# Shaping a minibinder against 3-hydroxyisobutyryl-CoA hydrolase

Our target was 3-hydroxyisobutyryl-CoA hydrolase from Acetobacteraceae.

Target sequence: MDTGLIHINHTGRLGRITLNRPTALNALNMDMLACLDTCLRAWRDDPAIETVLIDSASPRAFCAGGDIRAIRDRLETGGLEEGAMPFRRSYRLASVLAGYPKPVVSFMDGIAMGGGIGLGGHVRYRIVTERAILAMPETAIALTPDAGGSYLLSRAPGLSGLRLALTGGRMNATQAIDAGFADRMAPSGTLDAIRHALTHLPAGQVMDSLPPCPPMDKGPDTAAIAPVYNAPDMPELLRRLQAHPAAWARDDLTAMGRACPFSLCLTLAAWHAARDLPDLDHVLEQEFQLVCHLLQRPDFTEGVRARLIDKDNAPHWIPDRVDAVRPHDIAACLHGHACQPLGLVTASPDRQ

Starting binder: DDFDDFENEEELERALEELIEFFRRFDPERADELRRLYRNPKEWANMPKFIRLVRRALRAVRDGRDEEAFAVLLVLLILAISNDRYFRRRR

Computed backbone of the complex, before any changes:
Amino acid sequence: MDTGLIHINHTGRLGRITLNRPTALNALNMDMLACLDTCLRAWRDDPAIETVLIDSASPRAFCAGGDIRAIRDRLETGGLEEGAMPFRRSYRLASVLAGYPKPVVSFMDGIAMGGGIGLGGHVRYRIVTERAILAMPETAIALTPDAGGSYLLSRAPGLSGLRLALTGGRMNATQAIDAGFADRMAPSGTLDAIRHALTHLPAGQVMDSLPPCPPMDKGPDTAAIAPVYNAPDMPELLRRLQAHPAAWARDDLTAMGRACPFSLCLTLAAWHAARDLPDLDHVLEQEFQLVCHLLQRPDFTEGVRARLIDKDNAPHWIPDRVDAVRPHDIAACLHGHACQPLGLVTASPDRQ
Amino acid sequence: DDFDDFENEEELERALEELIEFFRRFDPERADELRRLYRNPKEWANMPKFIRLVRRALRAVRDGRDEEAFAVLLVLLILAISNDRYFRRRR
């Protein structure tokens, strides 16, 4: 179960999975996903394991997301089915973690973004530190928030989740807890002691010693953003940002200016649709169909090119403005079926 | 069988001293930190979580359950650090 990119250890009652790809900020590849799946299957019924911990070997990052270069390569060599496979496995893993029959603890210390939140954001005890930086930045690479991220974003207070989904905005520990991405804050210097306590004590008892909502700086509250973010479509939303005098609105406009227009429009529609879905598994099924549609568009390959290949950070989006995005194309992504489903919704009730 | 009932500040202080000396046997550095963080235990006496942890640790020590006692003392240390100046300076 140890691939060198993931360390597996068992001490006392604790099963520990340590992400160890620090040079890539623990970006998840297929080998890492397979190792996680195999380990969690083995520990599900193992009476020696009472608690599972997912942490990182690096103080810089918990997990920065999926390995998007590897995904682009699979898409180019094997088509849609091969390009979609990492997302299928990652989303199924998020469902497994959310429904895991034993307490799972995540140490989201440092960077936790995209598919990294898919790994750490659905477990029973989600720990953030003063070093935590959380975000769902998918619109900048022509995707939408995924790996269950749109489930978390659609349940955040008011319109704050929509703002985070569209801008890819970063959250500190307090903002992550307020938005429903985490449960407890711990000082980074106590993580070793928490880990040790988990080897001897039940997870709930250890977690009770941690504050649920520490005081830290916060961004604009839900009332402040509502006059902008309750806009009916992206062209109107951008118009309201342009007209708004506050600095946060200028920052949001700048962030969306770097994002794919098609992804912004799809994210807005998908966020509203996700609010009406009953649980994580239904949202994961929506996200999978969305990503399968997005992988067939030229914008994903262009986003990867600009960010990682040529590194010019000047992607040429098609269309290049939100008002040129056709509503029926958004509806086709939201309601169409590009791939076989994950199978989570028609799965056994015991997944609940 | 309420072994951990604390009737006054002096009883709580004696309990903590007993626990710190137990902790010192295994980890002197962390025991010193625990003593420093709980130097005025009456400030914590109105926190039910703190009282329950002290009572549990003391019972584990007296029953010879050293591993449990050590783990509960780690939780007391985490509690103190999480509520100390590192987090409380933002009040």

Every structure and every change in binding here was computed, and none was measured.

## Along the binder's fifth helix

We began with tyrosine 86 to tryptophan, in the binder's fifth helix, where the tyrosine rested on the target's Pro187. Should the binder carry this change, the prediction ran, its affinity would rise, so this design became the current lead. Trp86 kept Pro187 and reached the target's Met185 and Pro214, probably because its broader ring covered more nonpolar surface. The binder's Arg85 also gained a salt bridge to the target's Glu130, while Ile81 left Pro187.

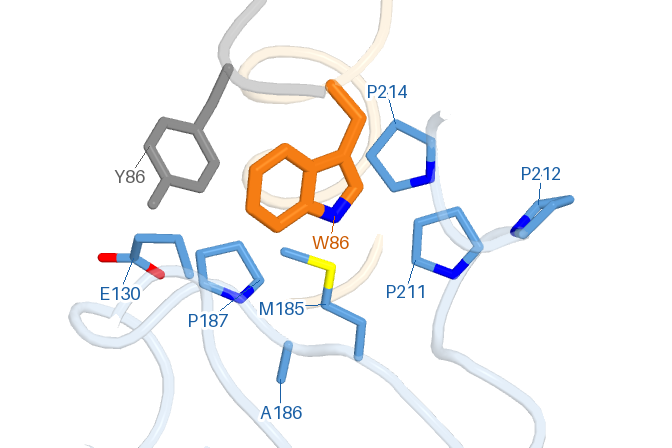
Tyrosine 86 to tryptophan near the target's Met185, Pro187 and Pro214, with the old side chain gray, the new one orange and target residues blue. Each close-up shows one of several predicted models, with close polar atoms joined by dashes; the text goes by what most predictions agree on, which may be fewer bonds.

Next came leucine 74 to alanine, in the same helix, where the leucine lay against the target's His196. For this binder, association was predicted to be strongly disfavored relative to the current lead. No reliable bound arrangement emerged. A lone methyl group presumably left bare the surface that leucine had covered.

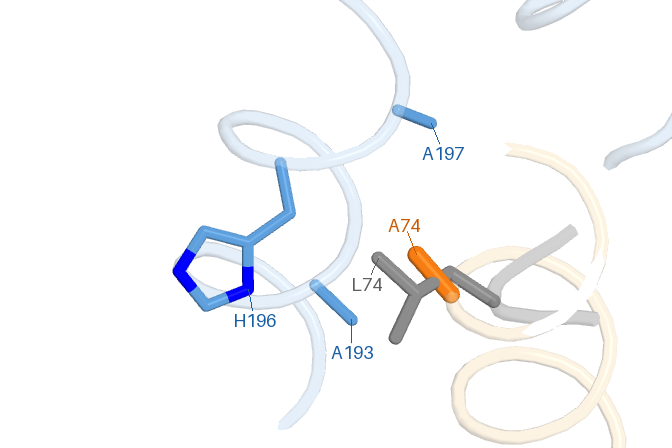
Leucine 74 to alanine, beside the target's Ala193, His196 and Ala197.

The following design combined leucine 53 to phenylalanine, glutamate 67 to aspartate, isoleucine 81 to lysine and serine 82 to alanine. Leu53, in the fourth helix, had grazed the target's Gln205, while Glu67 met His200, Ile81 met Thr190, and Ser82 met Pro187 and Pro211. Through these changes, predicted affinity fell steeply. The complex could not be modelled with confidence. Putting a charge in place of Ile81 may have been costly, but no change was tested alone.

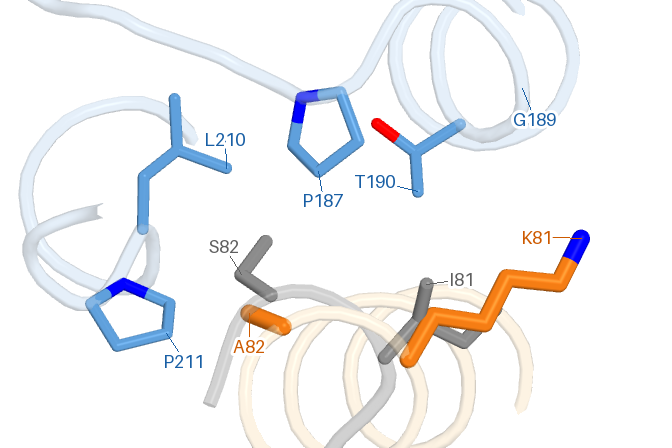
Serine 82 to alanine and isoleucine 81 to lysine, near the target's Pro187, Thr190 and Pro211.

Then we had leucine 53 to valine with valine 75 to leucine. Leu53 only brushed the target's Gln205, and Val75 only just reached Ala197, Leu201 and Ser209. The bottom line was improved predicted binding, and both changes were carried forward. Leu75 now sat firmly against those residues and Val206, while Val53 skimmed Ser209. The binder's Leu74 gained Ala193, Leu79 gained Pro211, and Lys49 hydrogen-bonded to the Leu210 backbone. The longer side chain at 75 plausibly filled a gap, though the pair shared the credit.

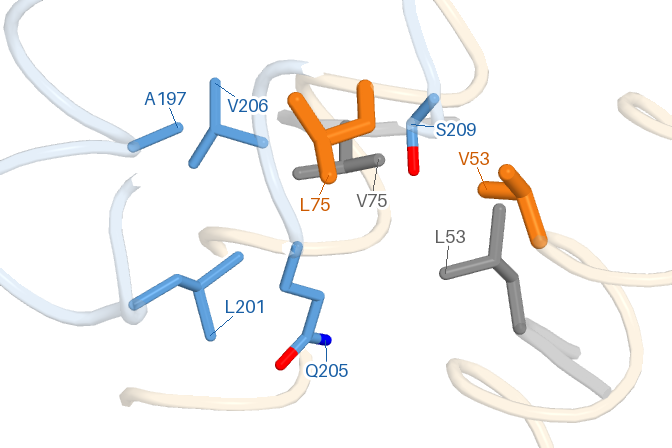
Valine 75 to leucine and leucine 53 to valine, with the target's Ala197, Leu201, Val206 and Ser209.

## Around the target's helices

The next design took lysine 49 to glutamate, phenylalanine 70 to aspartate, leucine 74 to asparagine and phenylalanine 87 to leucine. Lys49 had bonded to the target's Leu210 backbone, Phe70 lay on His196, Leu74 on Ala193 and His196, and Phe87 on Pro212 and Pro214. Introducing these changes lowered predicted affinity. Asn74 stayed in contact, but Asp70 and Leu87 lost their hold, and Glu49, unable to donate lysine's hydrogen bond, merely grazed Ser209. Losing that bond and the aromatic contacts could each have contributed.

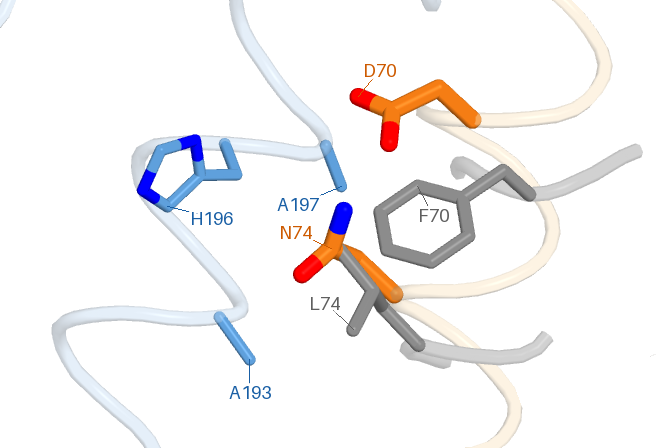
Leucine 74 to asparagine and phenylalanine 70 to aspartate, near the target's Ala193, His196 and Ala197.

We turned to arginine 56 to tyrosine, isoleucine 78 to leucine, arginine 85 to lysine and phenylalanine 87 to glutamine. Arg56 had touched the target's Gln205 and hydrogen-bonded to Ser209, and Ile78 sat against Thr190, Ala193 and Ile194. Arg85 paired with Glu130, and Phe87 covered Pro212 and Pro214. In this binder, the changes sharply reduced predicted binding. No dependable complex emerged. Leucine's different branching at 78 and the missing ring at 87 were possible causes that could not be separated.

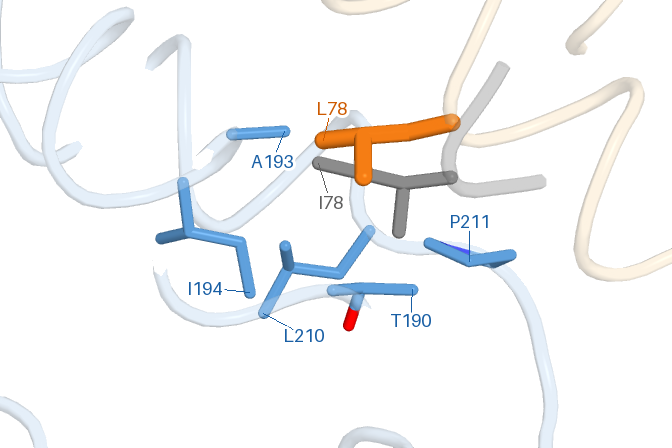
Isoleucine 78 to leucine, facing the target's Thr190, Ala193 and Ile194.

Leucine 75 to phenylalanine came alone, at the site lined by the target's Ala197, Leu201, Val206 and Ser209. Were the binder to carry it, the model said, affinity would fall a long way. The binder found no convincing position on the target. A hollow that accommodated leucine was probably too tight for a rigid ring.

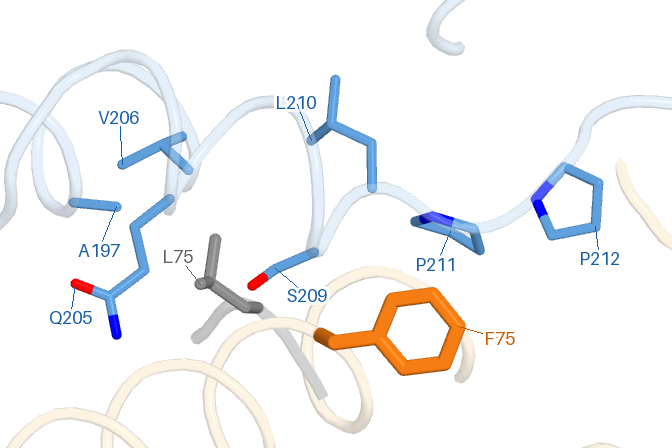
Leucine 75 to phenylalanine, among the target's Ala197, Val206 and Ser209.

Another design paired glutamate 68 to aspartate with isoleucine 78 to tyrosine. Glu68 had lightly touched the target's Leu201, while Ile78 nestled against Thr190, Ala193 and Ile194. For this pair, predicted association was heavily disfavored relative to the current lead. Again there was no trustworthy pose. Crowding by the bulky tyrosine seemed the likelier cause, although Asp68 could not be cleared.

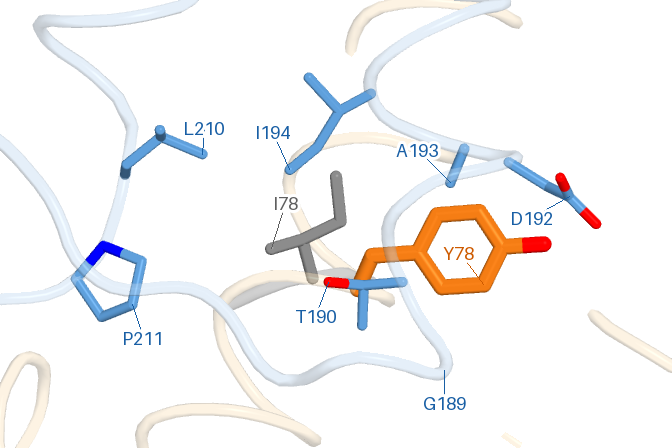
Isoleucine 78 to tyrosine, shown with the target's Thr190, Ala193 and Ile194.

Phenylalanine 70 to isoleucine altered a ring that leaned on the target's His196. Through this single change, predicted affinity dropped greatly. Ile70 made no lasting contact. Farther away, the binder's Ser82 lost Pro187, Trp86 lost Met185 and Ala186, and Lys49 came near the like-charged Arg184 of the target. The flat ring may have helped seat the whole helix in a way that a branched chain could not.

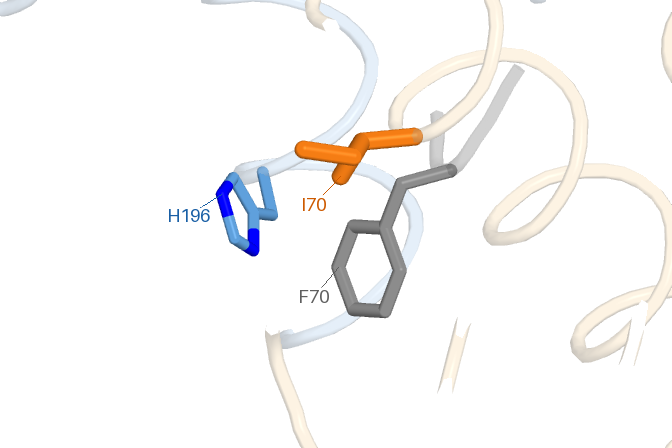
Phenylalanine 70 to isoleucine, next to the target's His196.

We then saw lysine 49 to tyrosine, glutamate 67 to leucine, glutamate 68 to isoleucine and phenylalanine 70 to leucine. The old residues had, respectively, bonded to the target's Leu210 backbone, touched His200, brushed Leu201 and rested on His196. The upshot was much poorer predicted binding. No bound structure was credible. This fitted a need for the ring at 70, though the other changes could also have mattered.

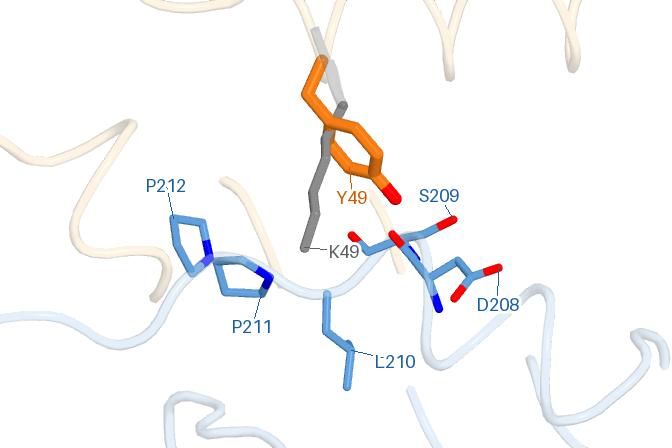
Lysine 49 to tyrosine, near the target's Asp208, Ser209 and Leu210.

Isoleucine 78 to valine removed one carbon from the side chain facing the target's Thr190, Ala193 and Ile194. Introducing it raised predicted affinity greatly, and this design became the current lead. Val78 kept Thr190 and Ile194 but released Ala193. The binder's Ala71 gained Ala197, while Leu75 lost Leu201. The smaller side chain may have let the helices settle together, which would also fit the poor predictions for designs with leucine or tyrosine here.

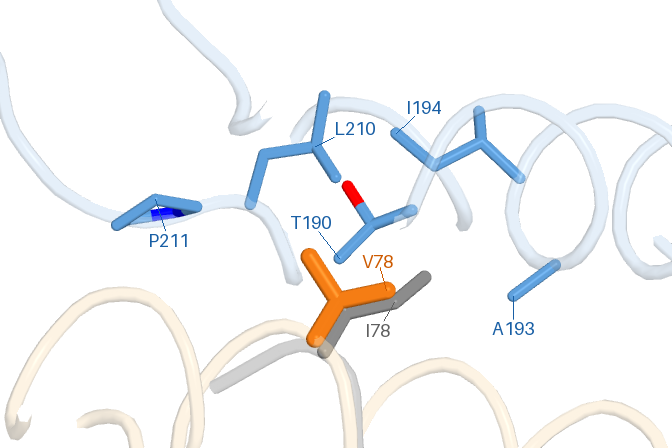
Isoleucine 78 to valine, beside the target's Thr190, Ala193 and Ile194.

## The flanks and the proline-rich loop

Next were arginine 56 to methionine and leucine 74 to glycine. Arg56 had met the target's Gln205 and bonded to Ser209, and Leu74 covered Ala193 and His196. In this binder, the changes reduced predicted binding. Met56 kept Gln205 without the hydrogen bond, and Gly74 scarcely reached Ala193. Glycine offers no side chain and tends to loosen helices, so it was a reasonable suspect. The contacts did not explain why this loss was milder than with alanine in an earlier lead.

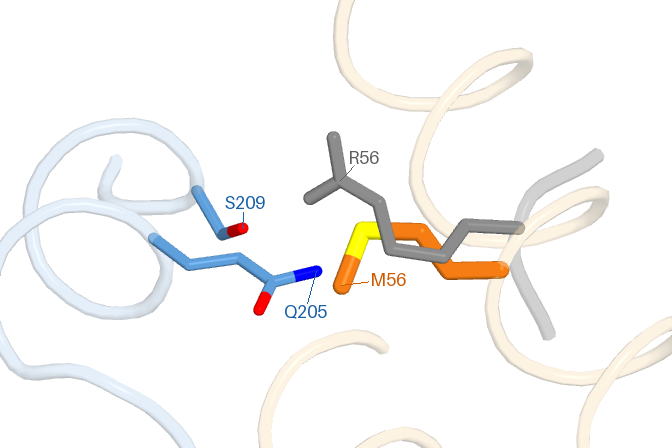
Arginine 56 to methionine, near the target's Gln205 and Ser209.

Leucine 74 to asparagine returned, now with arginine 90 to tyrosine. Leu74 lay on the target's Ala193 and His196, and Arg90, in the binder's tail, touched Pro215. Should the binder carry both, its affinity was expected to fall sharply. Asn74 kept the same neighbors and Tyr90 moved to Pro214. The binder's Arg30 gained bonds to Asp192 and His196, while Arg56 lost Gln205 and Ser82 lost Pro187. A polar amide may have been a poor substitute for leucine, but the contacts alone did not account for so large a drop.

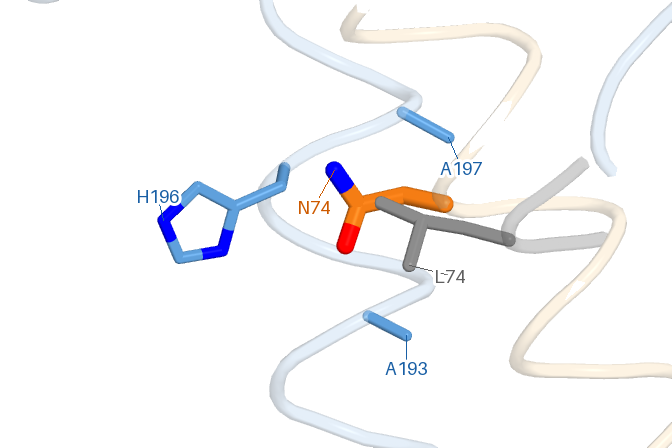
Leucine 74 to asparagine, with the target's Ala193, His196 and Ala197.

The next design brought together leucine 34 to phenylalanine, arginine 56 to tyrosine, valine 72 to phenylalanine and arginine 85 to methionine. Leu34, in the second helix, had no regular target contact. Arg56 engaged the target's Gln205 and Ser209, Val72 touched Leu201, and Arg85 paired with Glu130. For this binder, predicted association was favored over the current lead, which it replaced. Phe72 spanned Leu201 and Gln205, and Met85 lay on Pro187, while Tyr56 only brushed Gln205 and Phe34 stayed off the interface. Added nonpolar contact may have outweighed the lost salt bridge and hydrogen bonds, though no single change could be credited.

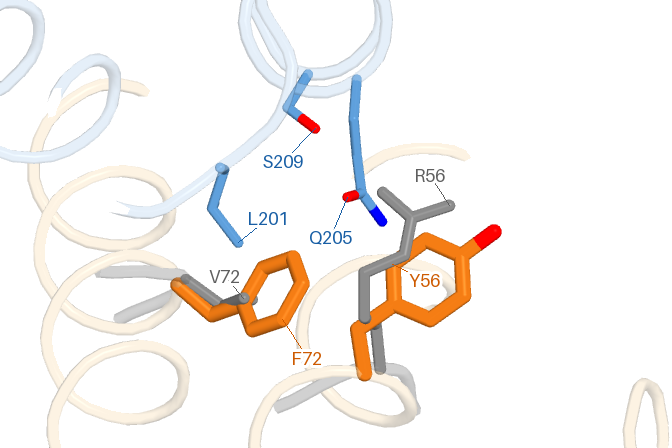
Valine 72 to phenylalanine and arginine 56 to tyrosine, near the target's Leu201, Gln205 and Ser209.

We moved to glutamate 67 to aspartate, leucine 77 to valine, tryptophan 86 to tyrosine and phenylalanine 87 to glycine. Glu67 touched the target's His200, and Leu77 had no stable partner on the target. Trp86 covered Met185, Ala186, Pro187 and Pro214, and Phe87 covered Pro212 and Pro214. With these modifications, predicted affinity fell. Asp67 kept His200 and Val77 stayed clear, but Tyr86 retained only Met185 and Pro214, and Gly87 lost contact. Less aromatic cover over the prolines was the likely cost.

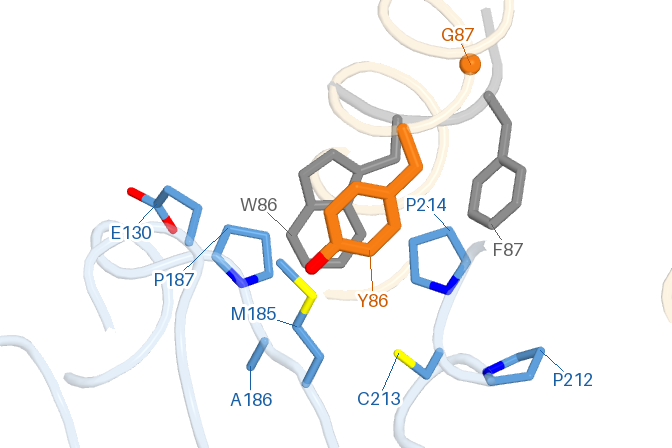
Tryptophan 86 to tyrosine and phenylalanine 87 to glycine, by the target's Met185, Pro187, Pro212 and Pro214.

Leucine 79 to asparagine changed a residue resting on the target's Pro211. The bottom line was essentially unaffected predicted binding, and the current lead stayed. Asn79 kept Pro211 and hydrogen-bonded to the Ser209 backbone, while the binder's Lys49 lost its contact with Ser209. The new bond may have roughly offset the cost of placing a polar group there.

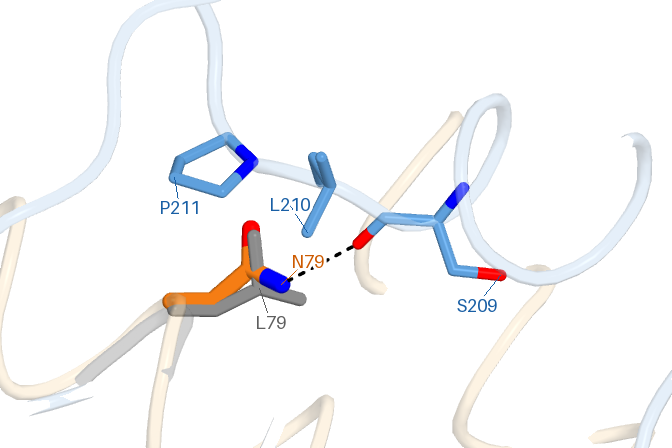
Leucine 79 to asparagine, beside the target's Ser209, Leu210 and Pro211.

## The interface as a whole

The best design overall carried Phe34, Val53, Tyr56, Phe72, Leu75, Val78, Met85 and Trp86. It was predicted to bind far better than the starting binder, with a confidently modelled interface.

Final binder: DDFDDFENEEELERALEELIEFFRRFDPERADEFRRLYRNPKEWANMPKFIRVVRYALRAVRDGRDEEAFAFLLLLLVLAISNDMWFRRRR

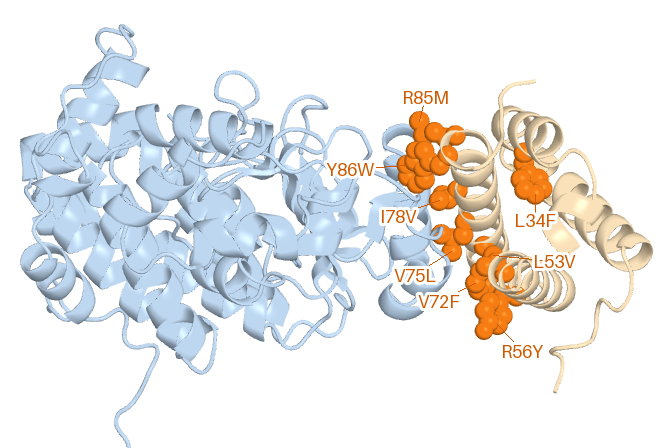
The whole final complex, with the target pale blue, the binder pale orange and side chains that differ from the start as orange spheres.

So what did this target want? The predictions favored a mostly nonpolar face on the binder's fifth helix, with each side chain sized to its site. That meant a small valine at 78 against the target's Thr190 and Ile194, leucine at 75 against Ala197, Val206 and Ser209, and leucine at 74 over Ala193 and His196. They also favored keeping Phe70, although it was not among the final design's firm contacts.

Over the target's prolines, they favored broad rings: tryptophan at 86 and, on evidence from combined changes only, phenylalanine at 87. Phe72 and Met85 were favored as part of a group. Lys49 supplied a hydrogen bond to the target's backbone, and position 79 accepted either leucine or asparagine.

The predictions argued against large rings at 75 or 78, tiny or polar residues at 74, and removing the ring at 70 or 87.